Nanobody recognition of an arsenical resistance operon repressor

A glutamate at the end of a helix, just ahead of a glycine-containing loop, marked the site studied on the arsenical resistance operon repressor from Chlamydiia. Around it lay strands bearing serines and acidic residues, a loop of proline and leucines, and a second helix that mixed lysines with small and branched hydrophobic side chains.

The target sequence was: MITPNELFSLLSDETRLRCLVLLQKEGELCVCEISQIIGSIQPKMSRHLALMRNSGLVSDERRGQWVYYSLNPLLPDWAKKIIASTLENLQKEEPYSLDIDKISSLKKENICNSKLKLAE

The starting binder, a nanobody (VHH), was: QLQLVESGGGLVQAGGSLRLSCTASGSTHYMGWFRQGPGKEREFVASINVRYGRTYYADSVKGRFTISRDNAKNTLYLQMNSLKSEDTAVYYCAAVPPGFTPFYYDHWGKGTRVTVSS

Predicted starting complex, target first:
Amino acid sequence: MITPNELFSLLSDETRLRCLVLLQKEGELCVCEISQIIGSIQPKMSRHLALMRNSGLVSDERRGQWVYYSLNPLLPDWAKKIIASTLENLQKEEPYSLDIDKISSLKKENICNSKLKLAE
Amino acid sequence: QLQLVESGGGLVQAGGSLRLSCTASGSTHYMGWFRQGPGKEREFVASINVRYGRTYYADSVKGRFTISRDNAKNTLYLQMNSLKSEDTAVYYCAAVPPGFTPFYYDHWGKGTRVTVSS
Repeated sequence: MITPNELFSLLSDETRLRCLVLLQKEGELCVCEISQIIGSIQPKMSRHLALMRNSGLVSDERRGQWVYYSLNPLLPDWAKKIIASTLENLQKEEPYSLDIDKISSLKKENICNSKLKLAE
Repeated sequence: QLQLVESGGGLVQAGGSLRLSCTASGSTHYMGWFRQGPGKEREFVASINVRYGRTYYADSVKGRFTISRDNAKNTLYLQMNSLKSEDTAVYYCAAVPPGFTPFYYDHWGKGTRVTVSS
């Protein structure tokens, strides 16, 4: 179970906050989509996502060669309240609002499903 | 205004199966099932991200319950197999509309009762 110190430590990083805002808005994203929107290299982004997954803040699911991340709905109620309030306010501010605007054009490129697209 | 209508509850013997349904009157971002047993607080059972189909389960129901959705009918299902007496509860359908955090389900159905006997 995530502790308060773990949660606040995770939320104290802008890159992780940008990830969380994107996951809240879209529902799930793979690491390459998040990396492209935020502009962080994939090894660095994977480390951020692993820290959040290991604490239970996000959950992951492997589909073929890609790992998809989403907010964890099994978090305790106190943590959910803190996260919801934080993300709802952040999504209105730069850089988070600009990140959100990039989602639709990125999804048209379908970069996480490129092998599935080729198999068709 | 989003409305959620559940059906499929009833009395079933332990080891049996039931399928719950919930029809939504509008767009949703997440839909889920919650339950409240006698003298207990409401607890999460399962949820689904409507766009991507990603599912989440409480540990107590993993392997026995399956959440699914028919997008054309805007209907959420919960297939409940291998039912136990501790699954006895009122089951609520809940939804999060687009643009809202997936942690707070603010649209709820009236619930459907499931009773698992002996």

All structures and binding outcomes described here were computer predictions, and none was measured. Residues are numbered sequentially along each chain, without an antibody numbering scheme.

In the starting model, binder Arg51 and Tyr52 converged on that glutamate, target Glu26. Binder Arg54 and Tyr56 met the strands, while binder residues 101 to 104 lay against the helices and target Leu71. Each design in the ranked series was made from, and compared with, the best one so far, called the reference.

Y52L was predicted to be a probable impairment to binding. Binder Tyr52 had formed a hydrogen bond with target Glu26 and rested against Glu26 and Glu28, whereas the leucine variant could not be placed reliably. Leucine has neither a hydroxyl nor a flat ring, and either might have mattered on this acidic surface. The starting design remained the reference.

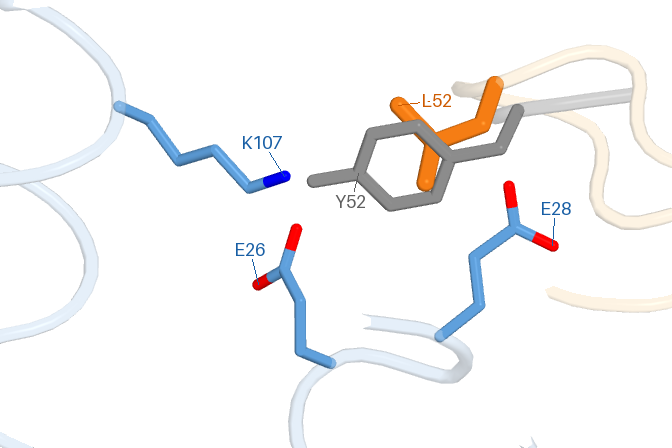
Y52L is shown near target Glu26, Glu28 and Lys107, with the old side chain in gray, the new one in orange and target residues in blue. Dashes in these pictures mark polar contacts in a single prediction; only those that persist from model to model count as bonds in the text.

F103L and Y104L, made together, likely favored complex formation, as modelled. Binder Leu103 kept the phenylalanine's contacts with target Leu71, Lys80 and Ile83 but gave up Leu75, and binder Pro102 lost touch with target Leu71. Where binder Tyr104 had met only target Lys81, Leu104 also reached Lys80 and Ala84. The leucines may have fitted better against the alanine and the hydrocarbon stems of the lysines, although neither edit could be credited alone. Both were carried into the new reference.

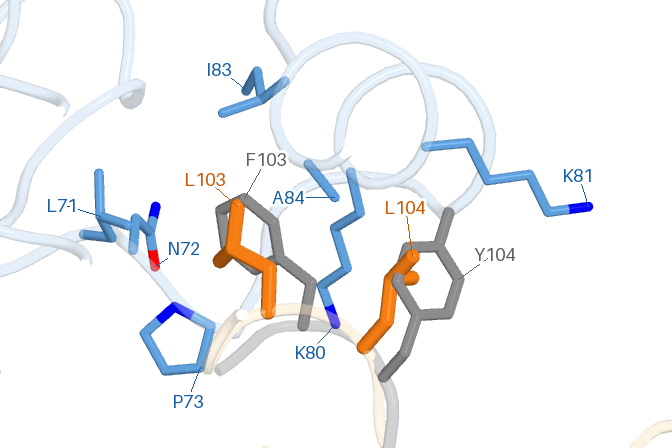
F103L and Y104L are shown with target Leu71, Lys80, Lys81, Ile83 and Ala84.

According to the prediction, the S47L variant bound the target less well than the reference. Binder Ser47 had only grazed target Pro73. Leucine settled against that proline, but elsewhere binder Tyr30 lost its hydrogen bond to the backbone of target Gly27. The added bulk may have shifted the binder enough to trade a polar contact for a hydrophobic one, and the serine was kept.

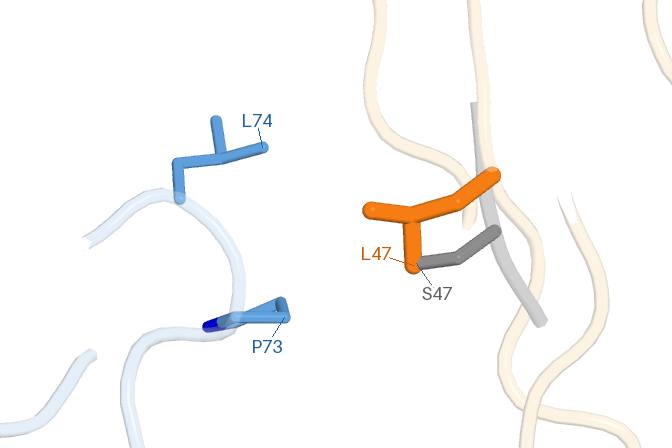
S47L is shown beside target Pro73 and Leu74.

The pairing of Y30H with G99Y was computed to be a probable impairment, and a large one. In the reference, binder Tyr30 was hydrogen-bonded to the backbone of target Gly27, and binder Gly99 hardly reached target Lys25. The variant gave no dependable arrangement of the complex. A histidine too short for the bond or a tyrosine too large for the glycine's place could each have been responsible, and neither edit was retained.

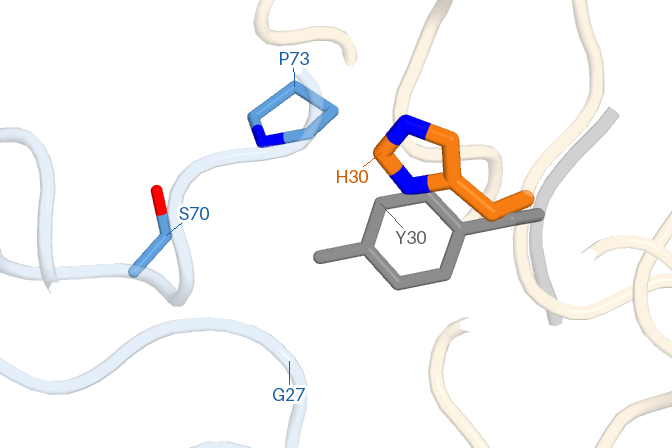
Y30H is shown with target Gly27, Ser70 and Pro73.

R54L likely disfavored complex formation, by a wide predicted margin. Binder Arg54 had made hydrogen bonds to target Ser59, Ser70 and the backbone of Asp60, and had lain along Glu61 in a salt bridge. The leucine variant's position on the target was uncertain, but a hydrocarbon side chain could have supplied none of those polar interactions. The arginine stayed.

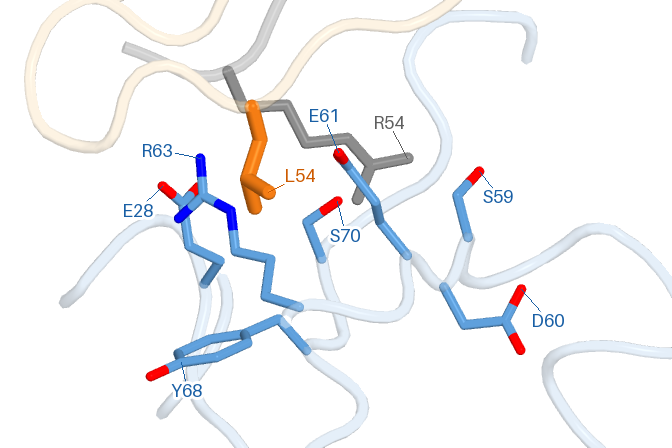
R54L is shown among target Ser59, Asp60, Glu61, Arg63 and Ser70.

The L103I variant was predicted to bind more weakly than the reference. Binder Leu103 had nestled among target Leu71, Lys80 and Ile83, and its isomer yielded no trustworthy pose. Since the two residues share size and hydrophobic character, shape was the likelier cause: isoleucine branches next to the backbone, leucine one carbon farther out. Leucine was retained.

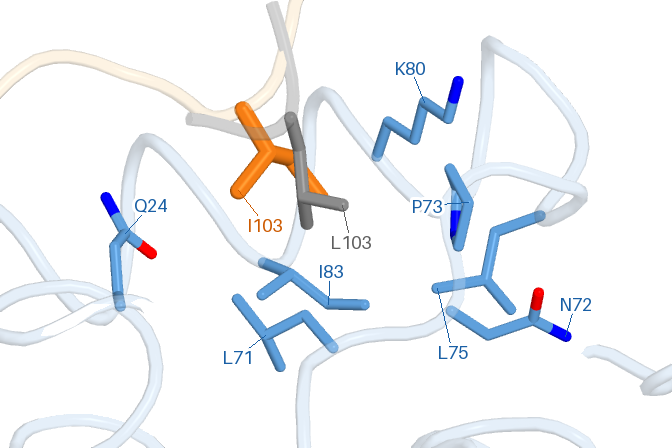
L103I is shown with target Leu71, Leu75, Lys80 and Ile83.

R51K registered in the model as a probable improvement. Binder Arg51 had formed a salt bridge with target Glu26, and Lys51 did the same, so the contacts did not explain the gain. They did show that the ion pair could form without arginine's broad guanidinium group. The lysine joined the two leucines in the new reference.

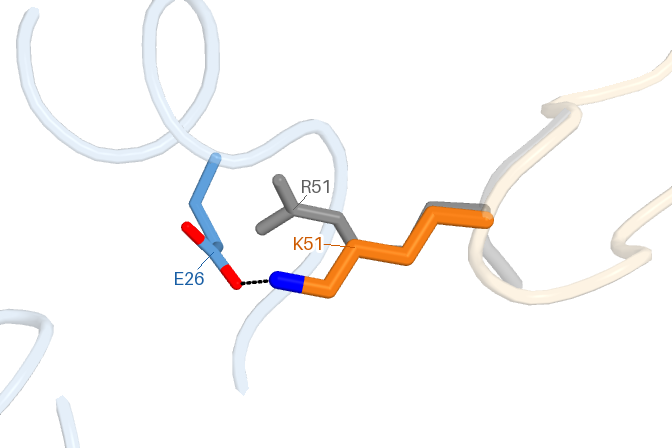
R51K is shown opposite target Glu26.

T101D likely worked against complex formation in the model. Binder Thr101 had a hydrogen bond to target Gln24 and lay against Gln24 and Ala84, and aspartate reproduced all of this. With the contacts unchanged, the cost may have come from the charge, since a carboxylate is expensive to withdraw from water without a positive partner. The edit was dropped.

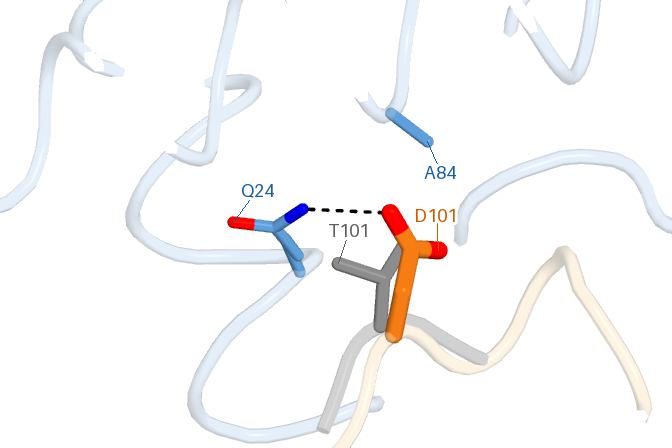
T101D is shown with target Gln24 and Ala84.

According to the prediction, the variant carrying Y52R and R54H bound far worse than the reference. It could not be positioned with confidence. The edits removed both the binder tyrosine that engaged target Glu26 and Glu28 and the binder arginine that bonded to target Ser59, Ser70 and Glu61. That arginine also sat near the like charge of target Arg63, but any relief from a shorter, mostly neutral histidine did not rescue the pair. Their separate effects were unresolved, and the reference stood.

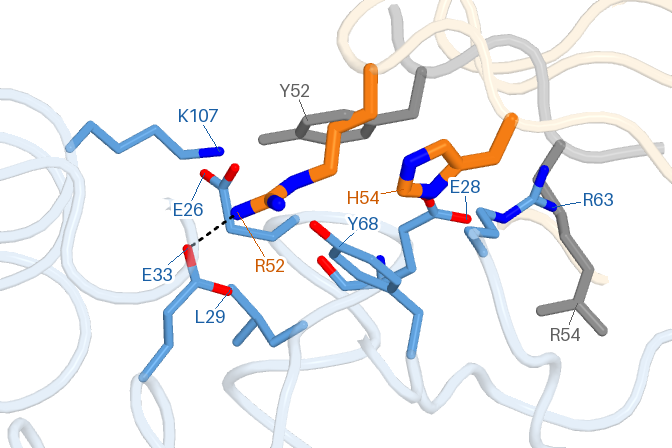
Y52R and R54H are shown with target Glu26, Glu28, Arg63, Tyr68 and Lys107.

G99Q was a probable impairment to predicted binding. Binder Gly99 had just brushed target Lys25, and glutamine found no lasting contact with the target. Glycine permits backbone turns that other residues resist, so its value may have lain in shaping the binder's loop. That reading also fitted the earlier design containing G99Y, and the glycine was kept.

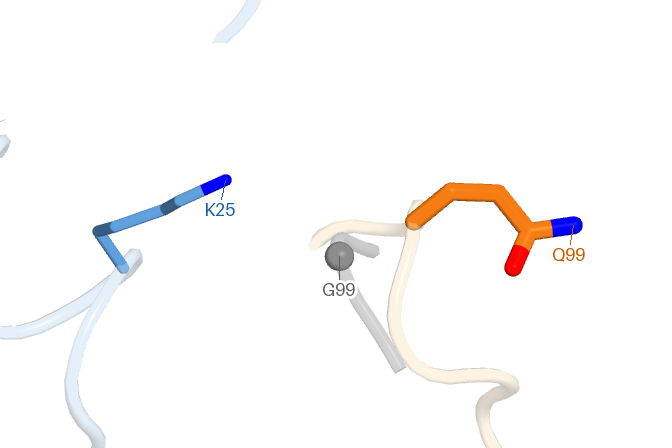
G99Q is shown near target Lys25.

T101N likely left complex formation about unchanged, as computed. Like threonine, binder Asn101 hydrogen-bonded to target Gln24 and touched Gln24 and Ala84. It added a hydrogen bond to the Ala84 backbone without evident benefit. Because asparagine closely resembles aspartate in shape, its tolerance supported the idea that charge had been the trouble with T101D. The reference kept threonine.

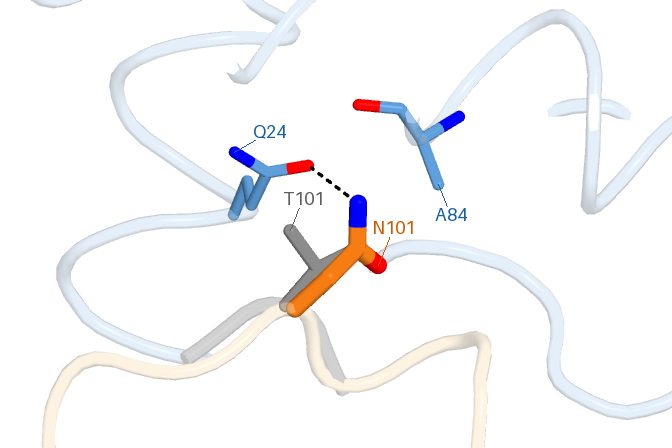
T101N is shown beside target Gln24 and Ala84.

The N49F variant was expected to bind much less well than the reference. Binder Asn49 had sat at the fringe of target Glu26, Gly27 and Glu28, and phenylalanine pressed directly on Glu26 and Gly27. Binder Tyr30 then lost its bond to the Gly27 backbone. Binder Arg54 ceased to lie against target Glu61, gaining a salt bridge to target Glu28 and a hydrogen bond to the backbone of target Tyr68. The ring appeared to have rearranged its neighbours at a cost the new contacts did not repay, and it was not adopted.

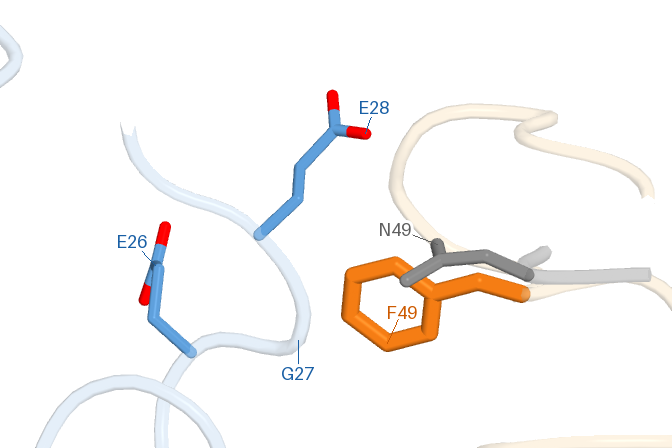
N49F is shown against target Glu26, Gly27 and Glu28.

T101L was modelled as a probable impairment. Binder Leu101 preserved the packing with target Gln24 and Ala84 and extended to Glu88, but it could not make threonine's hydrogen bond to Gln24. Taken with the aspartate and asparagine designs, this suggested a position suited to a polar but uncharged side chain. Threonine again remained.

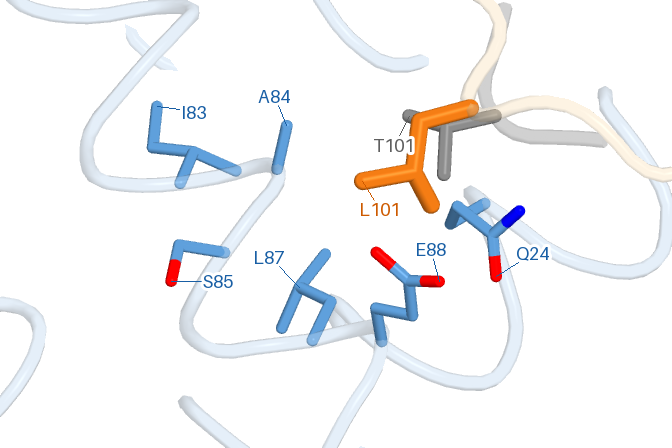
T101L is shown with target Gln24, Ala84 and Glu88.

H29F likely favored complex formation, and the predicted gain was large. Binder His29 had made only glancing contact with the target from Gln24 to Gly27, whereas Phe29 lay against Glu26 and Gly27. A glycine leaves the backbone exposed, and a flat, nonpolar ring may have covered that surface better than the more readily hydrated histidine. The same target residues had been reached by N49F, so the position from which a ring approached seemed to matter. This design became the reference.

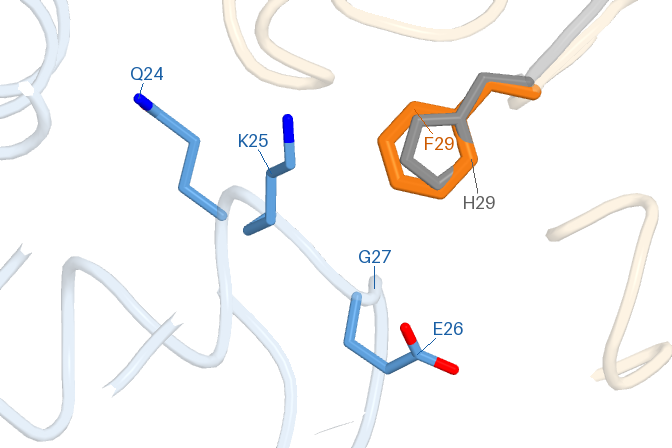
H29F is shown along target Gln24, Lys25, Glu26 and Gly27.

According to the prediction, the R54K variant bound far more weakly than the reference. Binder Lys54 kept the salt bridge with target Glu61, but lost arginine's packing against that residue and its hydrogen bond to target Ser59. Positive charge alone was apparently insufficient here, in contrast to binder position 51. The reach and planar hydrogen-bonding group of arginine probably mattered as well, and it was retained.

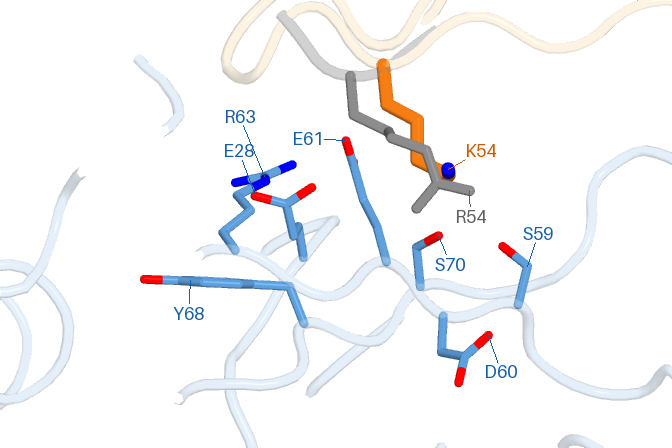
R54K is shown among target Ser59, Asp60, Glu61 and Arg63.

L103Y emerged from the calculation as a probable and severe impairment. Binder Tyr103 kept leucine's contacts with target Leu71, Lys80 and Ile83, added Asn72 and Leu75, and hydrogen-bonded to the Asn72 backbone. Its neighbour, binder Leu104, lost contact with target Lys80. The long ring may have disturbed the seating of the loop on the helix even as it found more partners. The reference was unchanged.

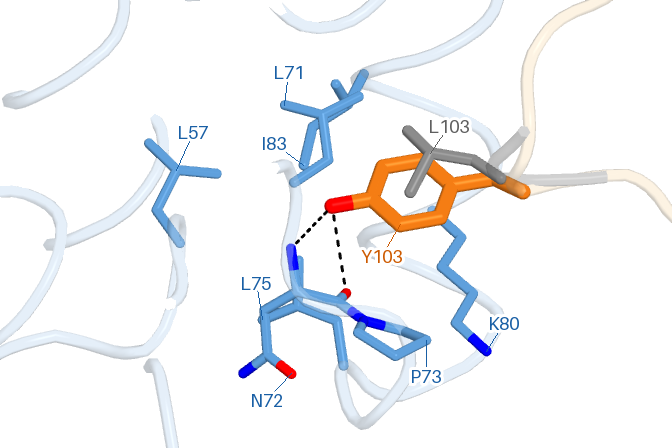
L103Y is shown with target Leu71, Asn72, Leu75, Lys80 and Ile83.

Y56R combined with T101L likely disfavored complex formation, heavily so in the prediction. Binder Tyr56 had bonded to target Ser70 and rested on Pro73, while binder Thr101 had bonded to target Gln24. No reliable complex was obtained for the variant. T101L had already been unfavorable in an earlier background, so the loss could not be assigned to Y56R alone, although parting an aromatic ring from a proline plausibly added to it. Both edits were discarded.

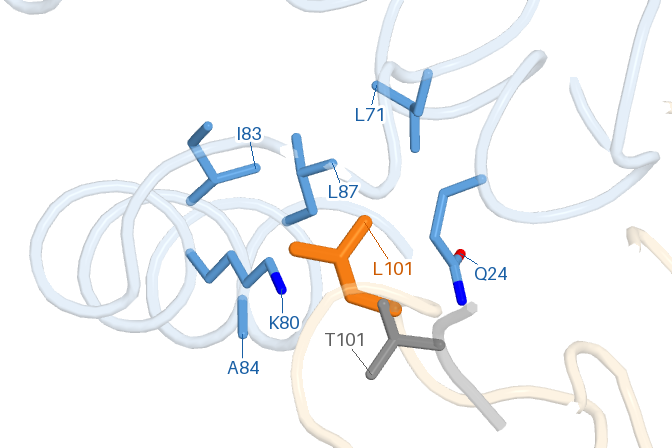
T101L is shown near target Gln24, Ile83, Ala84 and Leu87.

The S47R variant was predicted to bind far worse than the reference. Binder Ser47 had made only marginal contact with target Pro73, and with arginine the binding geometry was left unsettled. Both a hydrophobic and a charged replacement had now fared poorly, which pointed to limited room at this position. The serine stayed.

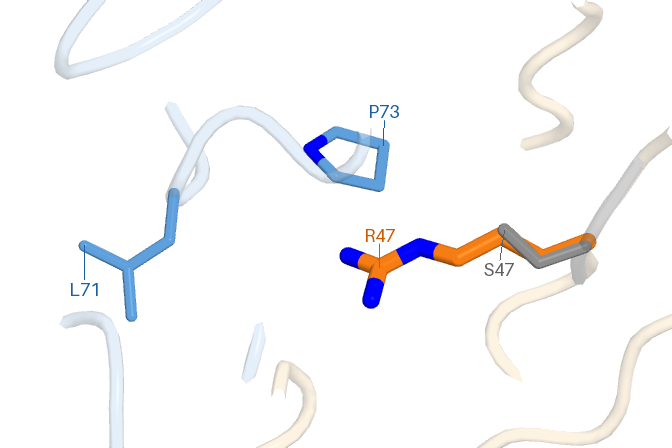
S47R is shown beside target Leu71 and Pro73.

T101V together with L103M was a probable impairment of large predicted size. Binder Val101 touched target Gln24 and Ala84 but lacked threonine's hydrogen bond to Gln24. Binder Met103 added target Leu75 to leucine's contacts, and binder Arg54 gained a bond to the backbone of target Asp60. The missing hydroxyl, the more flexible methionine or both may have outweighed these additions. Neither edit was carried forward.

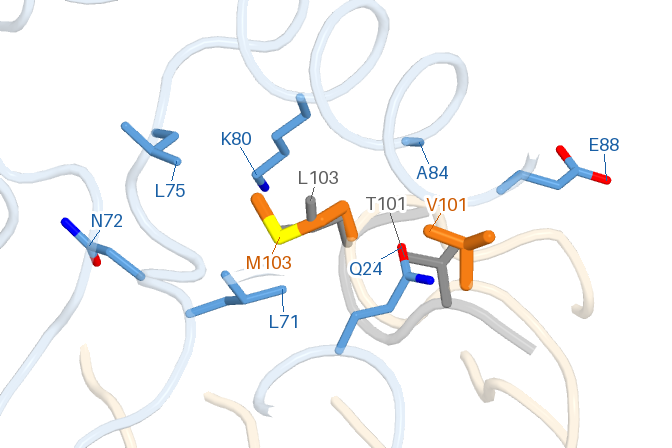
T101V and L103M are shown with target Gln24, Leu71, Leu75, Lys80 and Ala84.

The best design overall carried H29F, R51K, F103L and Y104L. Its predicted binding was far better than that of the start, and its interface was modelled with confidence.

Its sequence was: QLQLVESGGGLVQAGGSLRLSCTASGSTFYMGWFRQGPGKEREFVASINVKYGRTYYADSVKGRFTISRDNAKNTLYLQMNSLKSEDTAVYYCAAVPPGFTPLLYDHWGKGTRVTVSS

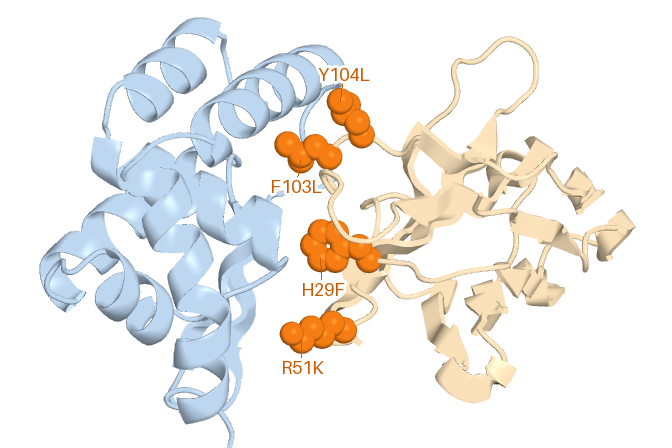
The whole final complex is shown with the target in pale blue, the binder in pale orange and the side chains that differ from the start as orange spheres.

Around target Glu26 and Gly27, the predictions favored aromatic rings together with a positive charge. Binder Phe29 covered both residues, Tyr30 bonded to the glycine's backbone, and Lys51 paired with the glutamate. Binder Tyr52 bonded to target Glu26 and Lys107 while resting on Glu28. At the strands, the predictions strongly favored arginine at binder position 54, engaging target Ser59 and Glu61, over either lysine or leucine. Binder Tyr56 and Phe44 covered the target's Pro73 loop, although neither was varied alone.

Toward the helices, the predictions favored a neutral hydrogen-bonding residue, threonine or asparagine, at binder position 101 for target Gln24. They favored leucines at binder positions 103 and 104 for the surface formed by target Leu71, Lys80, Ile83 and Ala84. They disfavored added bulk at binder positions 47, 49 and 99, an acidic or purely hydrophobic residue at 101, and isoleucine or tyrosine at 103. Several unfavorable designs gained a local contact while a neighbour lost one, so a new contact was best judged by its effect on the rest of the modelled interface.